Nanobody mutations against a carbohydrate-binding module family 20 domain-containing protein

The target was a carbohydrate-binding module family 20 domain-containing protein from Eubacteriales.

Target sequence, numbered from its first residue: MWLMKNAGNTIPVTIHIRNASTDWGQSVYISGNCAELGNWDPSKAAGPAACPNYPEWILTVYIPAGQKIEFKAIKKNAAGNVIWQSGDNRSYTVPASGAGTVNIDW

Starting nanobody, numbered sequentially in the same way: QVQLQESGGGLVQAGGSLRLSCAASGSTFSINPLTWYRQAPGKQREWVATMYPGGDTNYASSVEGRFTLSRDNAKNTVYLQMNSLKPEDTAVYYCNLKQGLDSYWGQGTQVTVSS

Predicted structure:
């Protein structure tokens, strides 16, 4: 018998991606280790993020409460070319309730 | 169960080369990212390089241009070709595979670069 650890409700997680300058035709997405983030497949990454104040990008994703996620920001253009954020994957533990907020710098 | 086995470490003079291998069972690199980390004595573990599904690669600035990832999907193995080795590359190298929410580690392979 397998016990489900994350069978609870989802909560909104707002991800702010600061200083993500883009070339024409690029947008910012979030790729990560859960279905909501595309299971590391960049063609299924969450996004495109909104950019109300360039070069700051904002994306809200609903993720199960309490879930531990890993992710990276990526830049994608319409041709499917991908640039991955440098460095190790970012981690975040989604709160047990309410809403999550994550700030990252490109 | 997912198991990872690193191999290919050893002692090499500065300027030399080594090729590390990470062989997986119970999972596959074609749909899961594989990362190499290293840890030198007295230091925190540091990220070296990641191969993402689809073959995209990303490298730490300290190794870019010297280290190259490749894979053989039929053997379910990822390789780290390490050229122009420096004494500061001396460390235990670990491969790590992420499958969904789970993370799997090998036992590590020692790389020692003498001056």
């Amino acid at each position: 018998m397998w016990l489900m650890k994350n069978a609870g409700n989802t909560i909104p997680v707002t991800i702010h991606i600061r200083n993500a300058s883009t070339d024409w035709g690029q947008s910012v997405y979030i790729s990560g280790n859960c279905a909501e983030l595309g299971n590391w497949d960049p063609s299924k990454a969450a996004g495109p993020a909104a950019c109300p104040n360039y070069p700051e990008w904002i994306l809200t994703v609903y993720i199960p409460a309490g879930q531990k996620i890993e992710f990276k920001a990526i830049k994608k253009n319409a041709a499917g070319n991908v640039i991955w954020q440098s460095g190790d994957n970012r981690s975040y533990t989604v709160p047990a309730s309410g809403a999550g907020t994550v700030n990252i710098d490109w | 169960q997912v198991q990872l086995q690193e191999s290919g470490g050893g002692l090499v003079q500065a300027g030399g080369s080594l090729r590390l291998s990470c062989a997986a069972s119970g999972s596959t690199f074609s749909i899961n990212p594989l990362t190499w980390y290293r840890q030198a004595p007295g230091k925190q573990r540091e990220w070296v390089a990641t191969m993402y599904p689809g073959g995209d690669t990303n490298y730490a600035s300290s190794v870019e241009g010297r280290f190259t990832l490749s894979r053989d999907n039929a053997k379910n193995t990822v390789y780290l070709q390490m050229n122009s080795l420096k004494p500061e590359d001396t460390a235990v190298y670990y491969c790590n595979l992420k499958q969904g929410l789970d993370s799997y580690w090998g036992q590590g392979t020692q790389v020692t670069v003498s001056s």

All structures and all effects on binding described here were computed from models, not measured, and should be read as predictions.

1. The first round made D56N/N58S in CDR2 of the starting nanobody. D56 had hydrogen-bonded to and packed against the target's W84, while the side chain of N58 had hydrogen-bonded to the backbone of the target's Q85. Predicted binding was reduced, and the starting design remained the running best. The model gave no reliable placement for either new residue. Serine is shorter than asparagine and may not have reached Q85, but the pair was not separated.

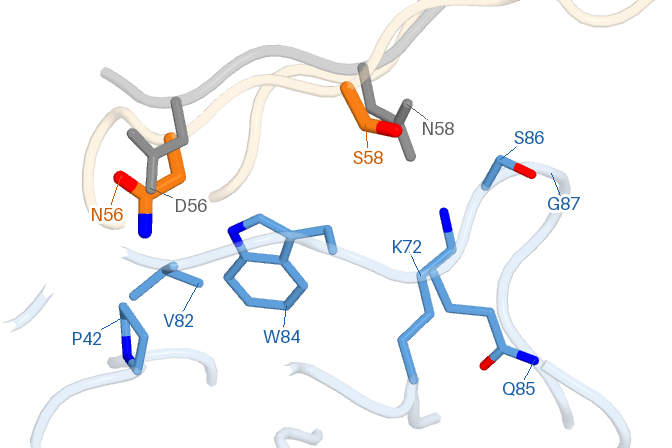
Close-up of D56N/N58S with the target's K72, W84 and Q85; the old side chains are gray, the new ones orange and the target's residues blue. Dashes in these pictures mark polar contacts in a single prediction; the text counts only contacts that most of the models share.

2. Round two joined Y52K in CDR2 to K98Y in CDR3. Y52 had packed on the target's W40 and W84 and hydrogen-bonded to its N89; K98 had packed on the target's E70 and formed a salt bridge with it. The pair was expected to reduce affinity and was not carried forward. The new contacts could not be read with confidence. A likely factor is that K98Y removed the positive charge facing E70, though Y52K may have contributed.

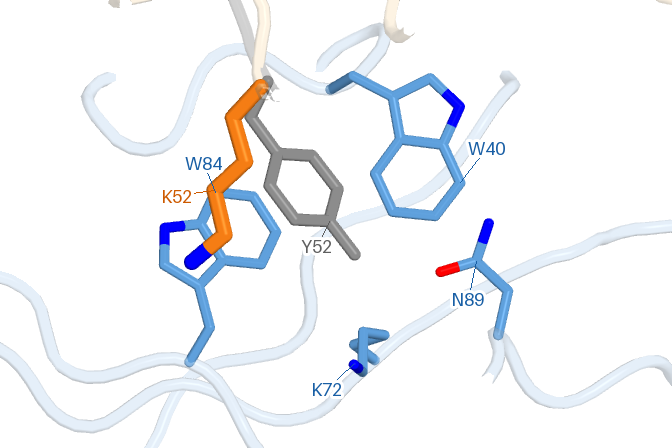
Close-up of Y52K, laid onto the earlier design's pose, with the target's W40, K72, W84 and N89.

3. The third round combined D56S with K98S, again on the starting design. The residues replaced were the aspartate at the target's W84 and the lysine bridged to its E70. The change was predicted to be damaging, so the running best stood. Neither serine was placed dependably. Serine carries no charge to pair with E70, which may explain part of the loss; the share due to D56S is unknown.

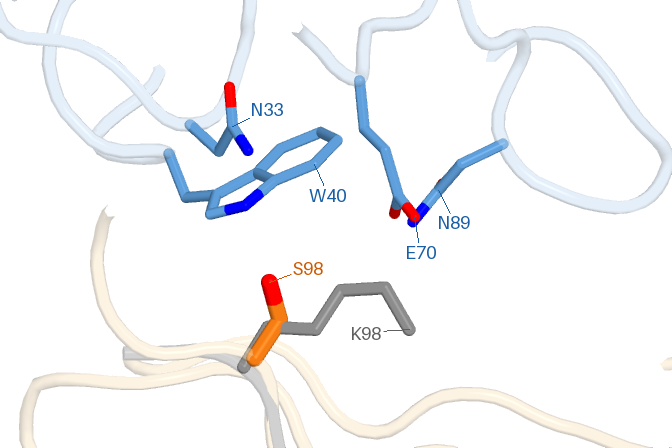
Close-up of K98S, laid onto the earlier design's pose, with the target's N33, W40, E70 and N89.

4. In round four the mutations were P33Q in CDR1 and Y52H in CDR2. P33 had packed on the target's W40, and Y52 had touched W40, W84 and N89. Predicted binding was greatly improved, and the double mutant became the running best. Q33 still packed on W40 and added a hydrogen bond to N89, while H52 packed on the target's K72 and W84. A backbone hydrogen bond from the binder's G100 to the target's N33 was lost. The polar glutamine probably suited N89, but the gain belongs to the pair.

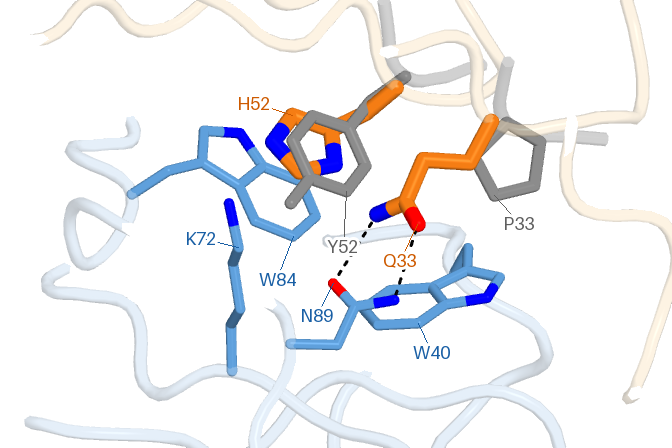
Close-up of P33Q/Y52H with the target's W40, K72, W84 and N89.

5. Round five tested P53G alone, in CDR2 of the new running best. P53 had packed on the target's W40. The mutation was expected to reduce affinity severely and was dropped. G53 made no lasting contact with the target, and the binder's K98 no longer packed on E70. Glycine has no side chain to cover W40, which is the simplest explanation.

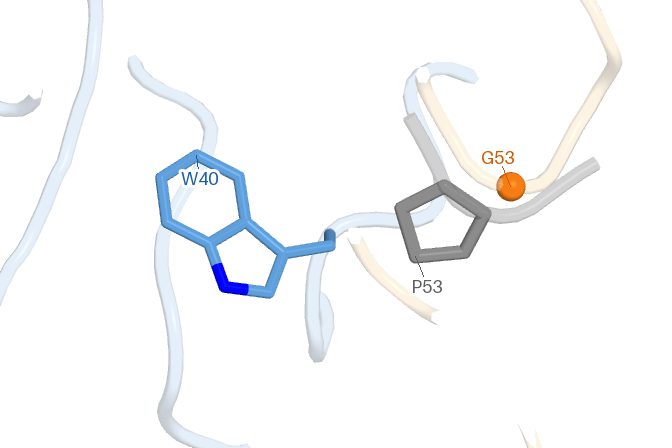
Close-up of P53G with the target's W40.

6. The sixth round made I31T in CDR1 and K98R in CDR3. I31 had no stable contact with the target; K98 was packed on and bridged to the target's E70. The pair was predicted to be advantageous, and it replaced the running best. T31 still lacked a stable contact, whereas R98 kept E70 and formed a further salt bridge with the target's D88. That second acidic partner may account for the improvement, although I31T was not tested apart from it.

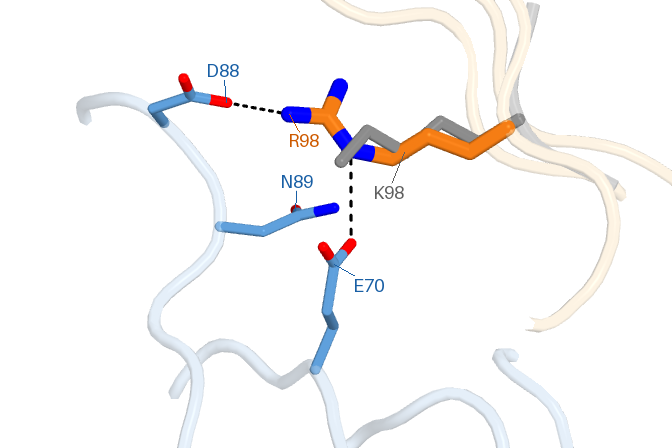
Close-up of K98R with the target's E70, D88 and N89.

7. Round seven changed one residue, N58Y. In the running best, N58 hydrogen-bonded to the target's K72 and to the backbone of Q85, and packed on W84. Predicted binding was greatly reduced, leaving the running best in place. No trustworthy position emerged for Y58. Tyrosine is much larger than asparagine and may not have fitted the same space.

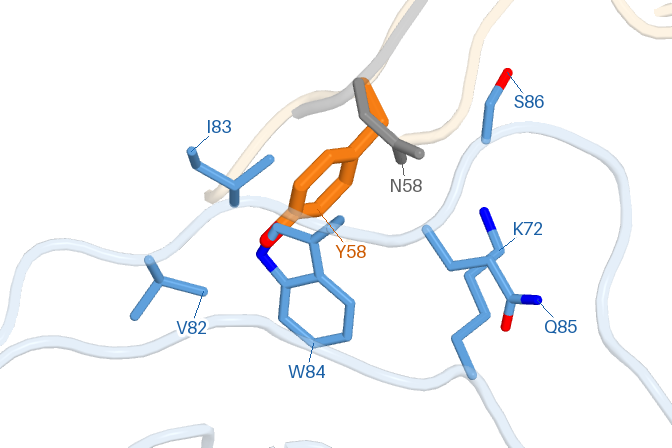
Close-up of N58Y, laid onto the earlier design's pose, with the target's K72, W84, Q85 and S86.

8. Round eight paired N58S with R98L. The asparagine had the contacts just described, and R98 was bridged to the target's E70 and D88. The double mutant was predicted to be strongly damaging and was discarded. Its interface was too uncertain to describe. Leucine cannot form a salt bridge with either acid, a probable contributor, but N58S was changed at the same time.

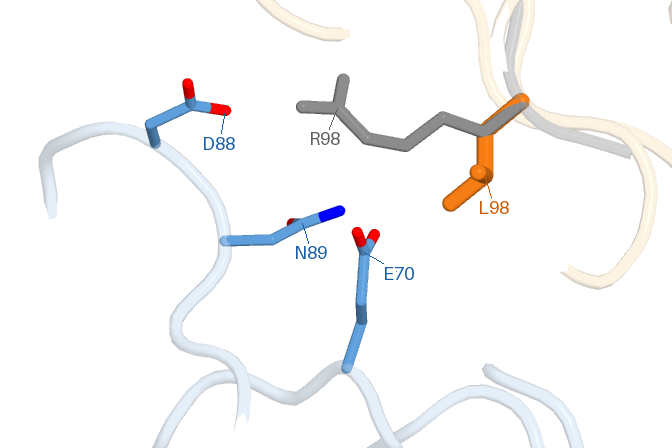
Close-up of R98L, laid onto the earlier design's pose, with the target's E70, D88 and N89.

9. The ninth round made D56H alone. D56 hydrogen-bonded to and packed on the target's W84. The mutation was tolerated: predicted binding was essentially unchanged, and the running best was kept. H56 still packed on W84 without the hydrogen bond, and the binder's L101 now packed on the target's N33. Histidine's aromatic ring probably made up for what the aspartate had supplied.

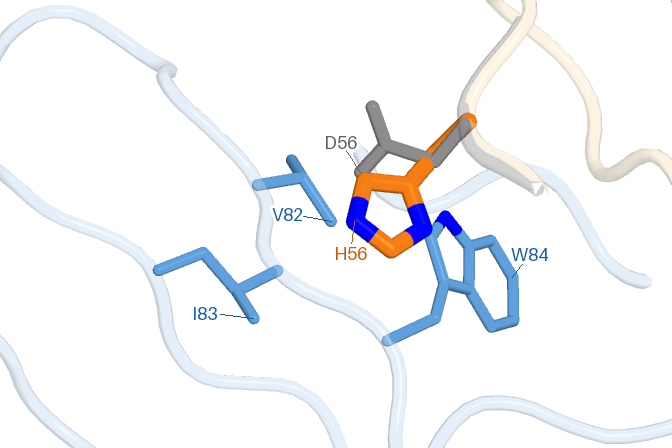
Close-up of D56H, with the old binder laid onto the new pose, and the target's V82, I83 and W84.

10. Round ten brought together Y59N in CDR2 and R98Y in CDR3. Y59 only grazed the target's S86, while R98 bridged E70 and D88. Affinity was expected to fall sharply, and the running best was retained. The new side chains had no well-defined placement. The lost positive charge at position 98 is the likelier cause, given how little Y59 touched, but the two were not tested separately.

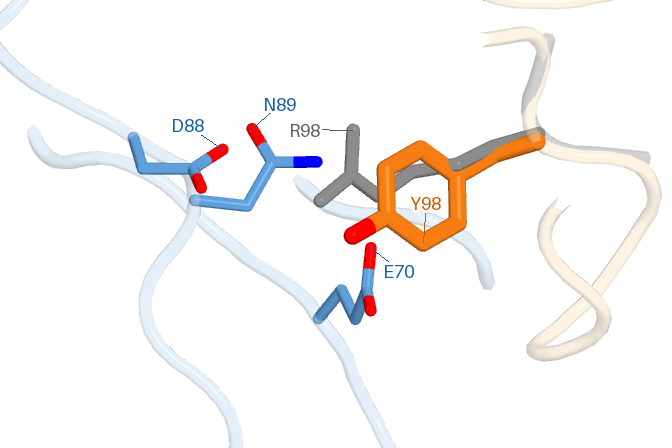
Close-up of R98Y, laid onto the earlier design's pose, with the target's E70, D88 and N89.

11. Round eleven made Q33M/H52Y. Q33 had packed on the target's W40 and hydrogen-bonded to N89; H52 had packed on K72 and W84. Predicted binding was unchanged, so neither mutation was carried forward. M33 kept W40 but lost N89. Y52 kept both of its partners and added a hydrogen bond to K72, while N58 lost its own bond to K72 and L101 gained packing on N33. These exchanges may have balanced out, with an aromatic ring kept at position 52.

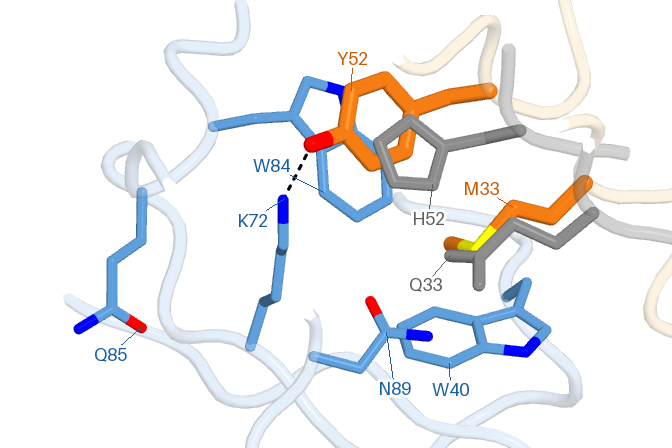
Close-up of Q33M/H52Y with the target's W40, K72, W84 and N89.

12. Round twelve set H52Y beside D56K. H52 lay on the target's K72 and W84, and D56 on W84. Predicted binding was greatly reduced, and the running best was unaltered. Neither replacement could be located with confidence. Because H52Y had been tolerated alongside Q33M, suspicion falls on D56K, which swapped a negative charge for a longer, positive side chain; this remains an inference.

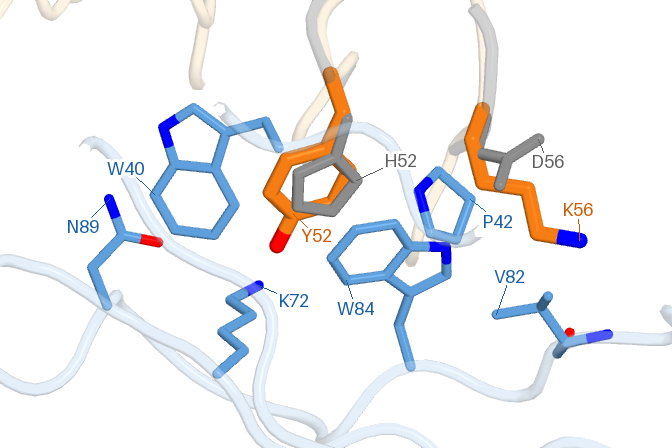
Close-up of H52Y/D56K, laid onto the earlier design's pose, with the target's W40, K72, W84 and N89.

13. In round thirteen, Q33M was combined with R98K. Q33 touched the target's W40 and N89, and R98 bridged E70 and D88. The pair was predicted to be tolerated, with no clear change, and was not adopted. M33 packed on W40 and W84, and K98 kept its bridge to E70 but not to D88. Nearby contacts also shifted, with P53 reaching W84 and D56 losing its hydrogen bond there. The positive charge retained opposite E70 may be why binding held.

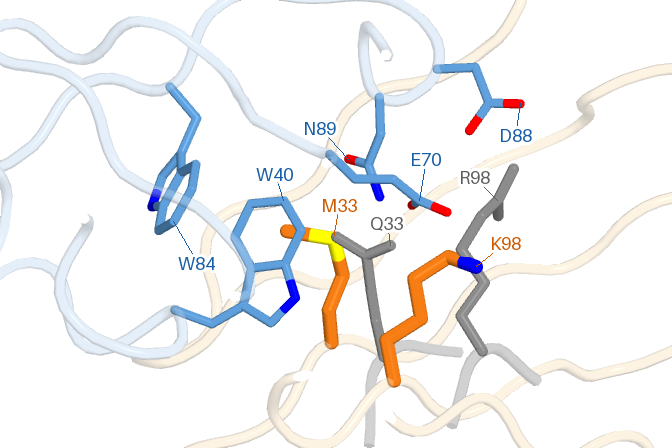
Close-up of Q33M/R98K with the target's W40, E70, W84, D88 and N89.

14. Round fourteen returned to position 53 with P53S, a single mutation. P53 still packed on the target's W40. The change was expected to reduce affinity severely and was rejected. S53 had no dependable pose. Serine is smaller and more polar than proline, so it probably offered W40 a poorer surface.

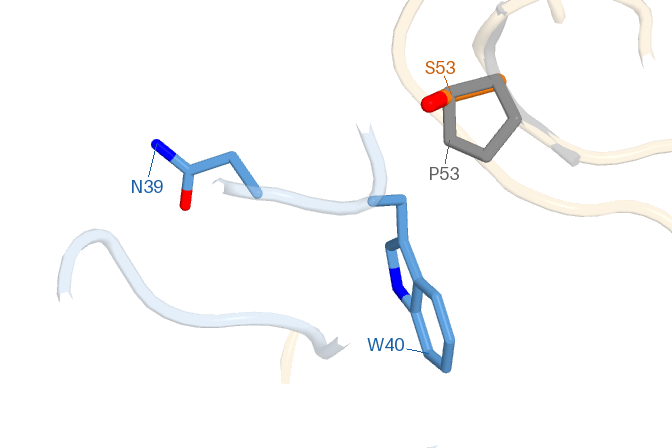
Close-up of P53S, laid onto the earlier design's pose, with the target's N39 and W40.

15. Round fifteen made D56G alone, removing the side chain that hydrogen-bonded to and packed on the target's W84. Predicted binding was improved, and D56G entered the running best. G56 only skimmed W84, but the side chain of N58 gained a hydrogen bond to the backbone of W84, and L101 packed on N33. The smaller glycine may have given N58 more room, though the contacts do not fully explain the gain.

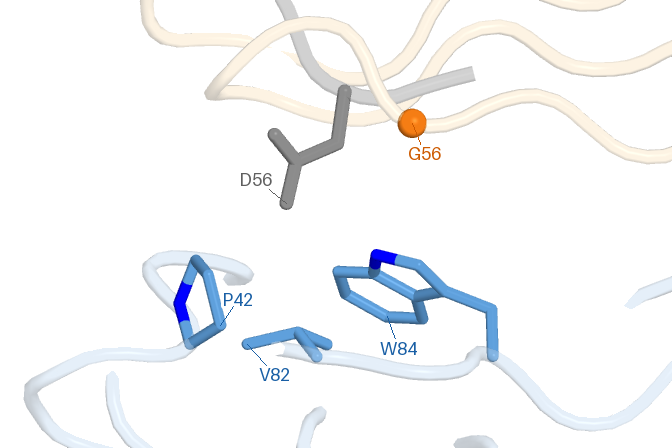
Close-up of D56G with the target's P42, V82 and W84.

16. Round sixteen made T31S/R98H. T31 had slight contact with the target's N39, and R98 now bridged E70 alone. The pair was predicted to be strongly damaging, and the running best stayed. S31 had no stable contact; H98 kept only a hydrogen bond to E70. Histidine is mostly uncharged near neutral pH, which may have weakened this pairing, with any effect of T31S unresolved.

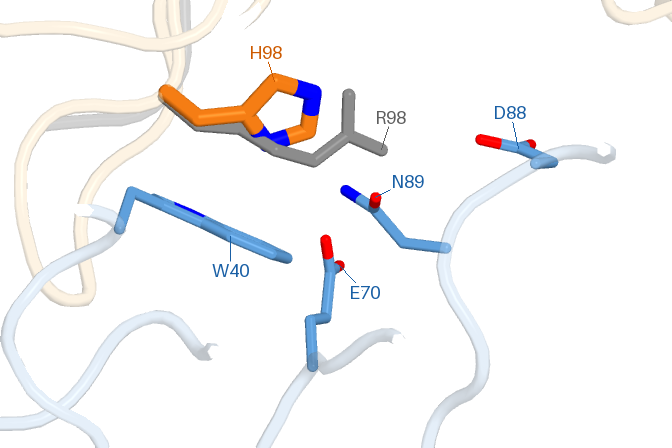
Close-up of T31S/R98H at position 98, with the target's W40, E70, D88 and N89.

17. Round seventeen made R98K/G100T in CDR3. R98 was bridged to the target's E70, and G100 lightly touched N33. Affinity was expected to drop greatly, and the mutations were not kept. K98 preserved the E70 bridge and T100 packed on the target's N39, but N58 lost its bond to the backbone of W84. As R98K had been tolerated with Q33M, the bulkier threonine is the likelier problem, though these contacts do not settle it.

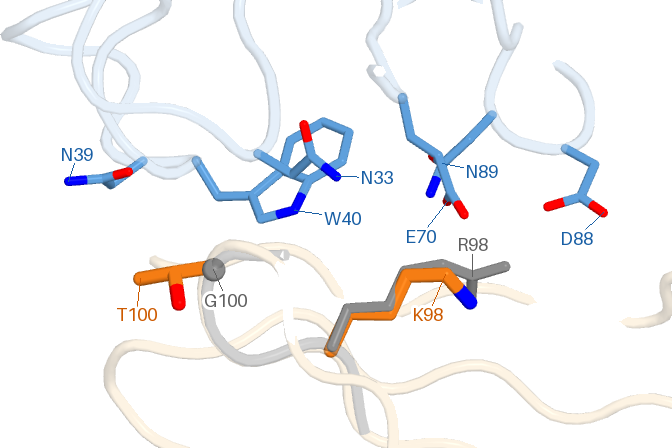
Close-up of R98K/G100T with the target's N33, N39, E70 and D88.

The running best from round fifteen was therefore the final design. It carried I31T, P33Q, Y52H, D56G and K98R, and its predicted binding was far better than that of the starting nanobody.

Final nanobody: QVQLQESGGGLVQAGGSLRLSCAASGSTFSTNQLTWYRQAPGKQREWVATMHPGGGTNYASSVEGRFTLSRDNAKNTVYLQMNSLKPEDTAVYYCNLRQGLDSYWGQGTQVTVSS

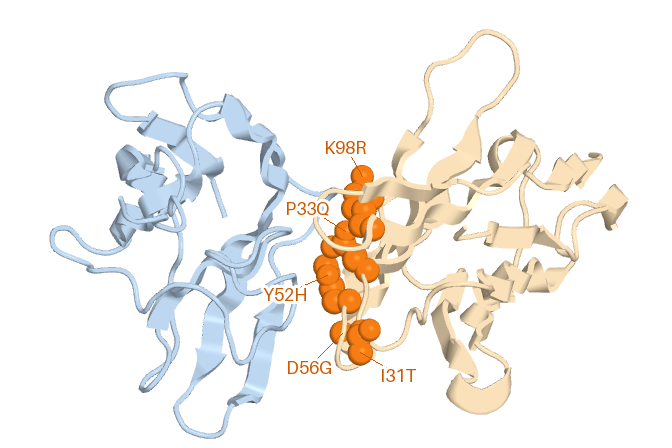
The whole final complex, with the target pale blue, the binder pale orange and the side chains that differ from the start shown as orange spheres.

What this target wants from a binder, as far as the predictions favor it, is a surface that covers its tryptophans W40 and W84 and sets a positive charge against E70. The clearest lesson is at binder position 53: proline on W40 was favored, and both glycine and serine, each tested alone, were strongly disfavored. Position 58 favored asparagine, whose side chain bonded to K72 and to the target's backbone; tyrosine alone was damaging, and serine appeared only in losing pairs.

Position 98 favored arginine or lysine. Tyrosine, serine, leucine and histidine all accompanied losses, though always beside a second mutation. Position 52 favored an aromatic residue, histidine or tyrosine, while lysine failed in a pair. At position 33, glutamine came in with a large gain shared with Y52H, and methionine was tolerated in two pairs, so contact with W40 may matter more there than the bond to N89.

Position 56 needed no side chain: glycine was preferred and histidine tolerated, while lysine is best avoided, with the caveat that it was tested only beside H52Y. Glycine at position 100 is the cautious choice, since threonine was tried only with R98K. The binder's Y37, W47 and L101 also contacted the target in the final model, on D88, on G87 and D88, and on N33 and Q67 respectively, but they were never varied, so their importance remains untested.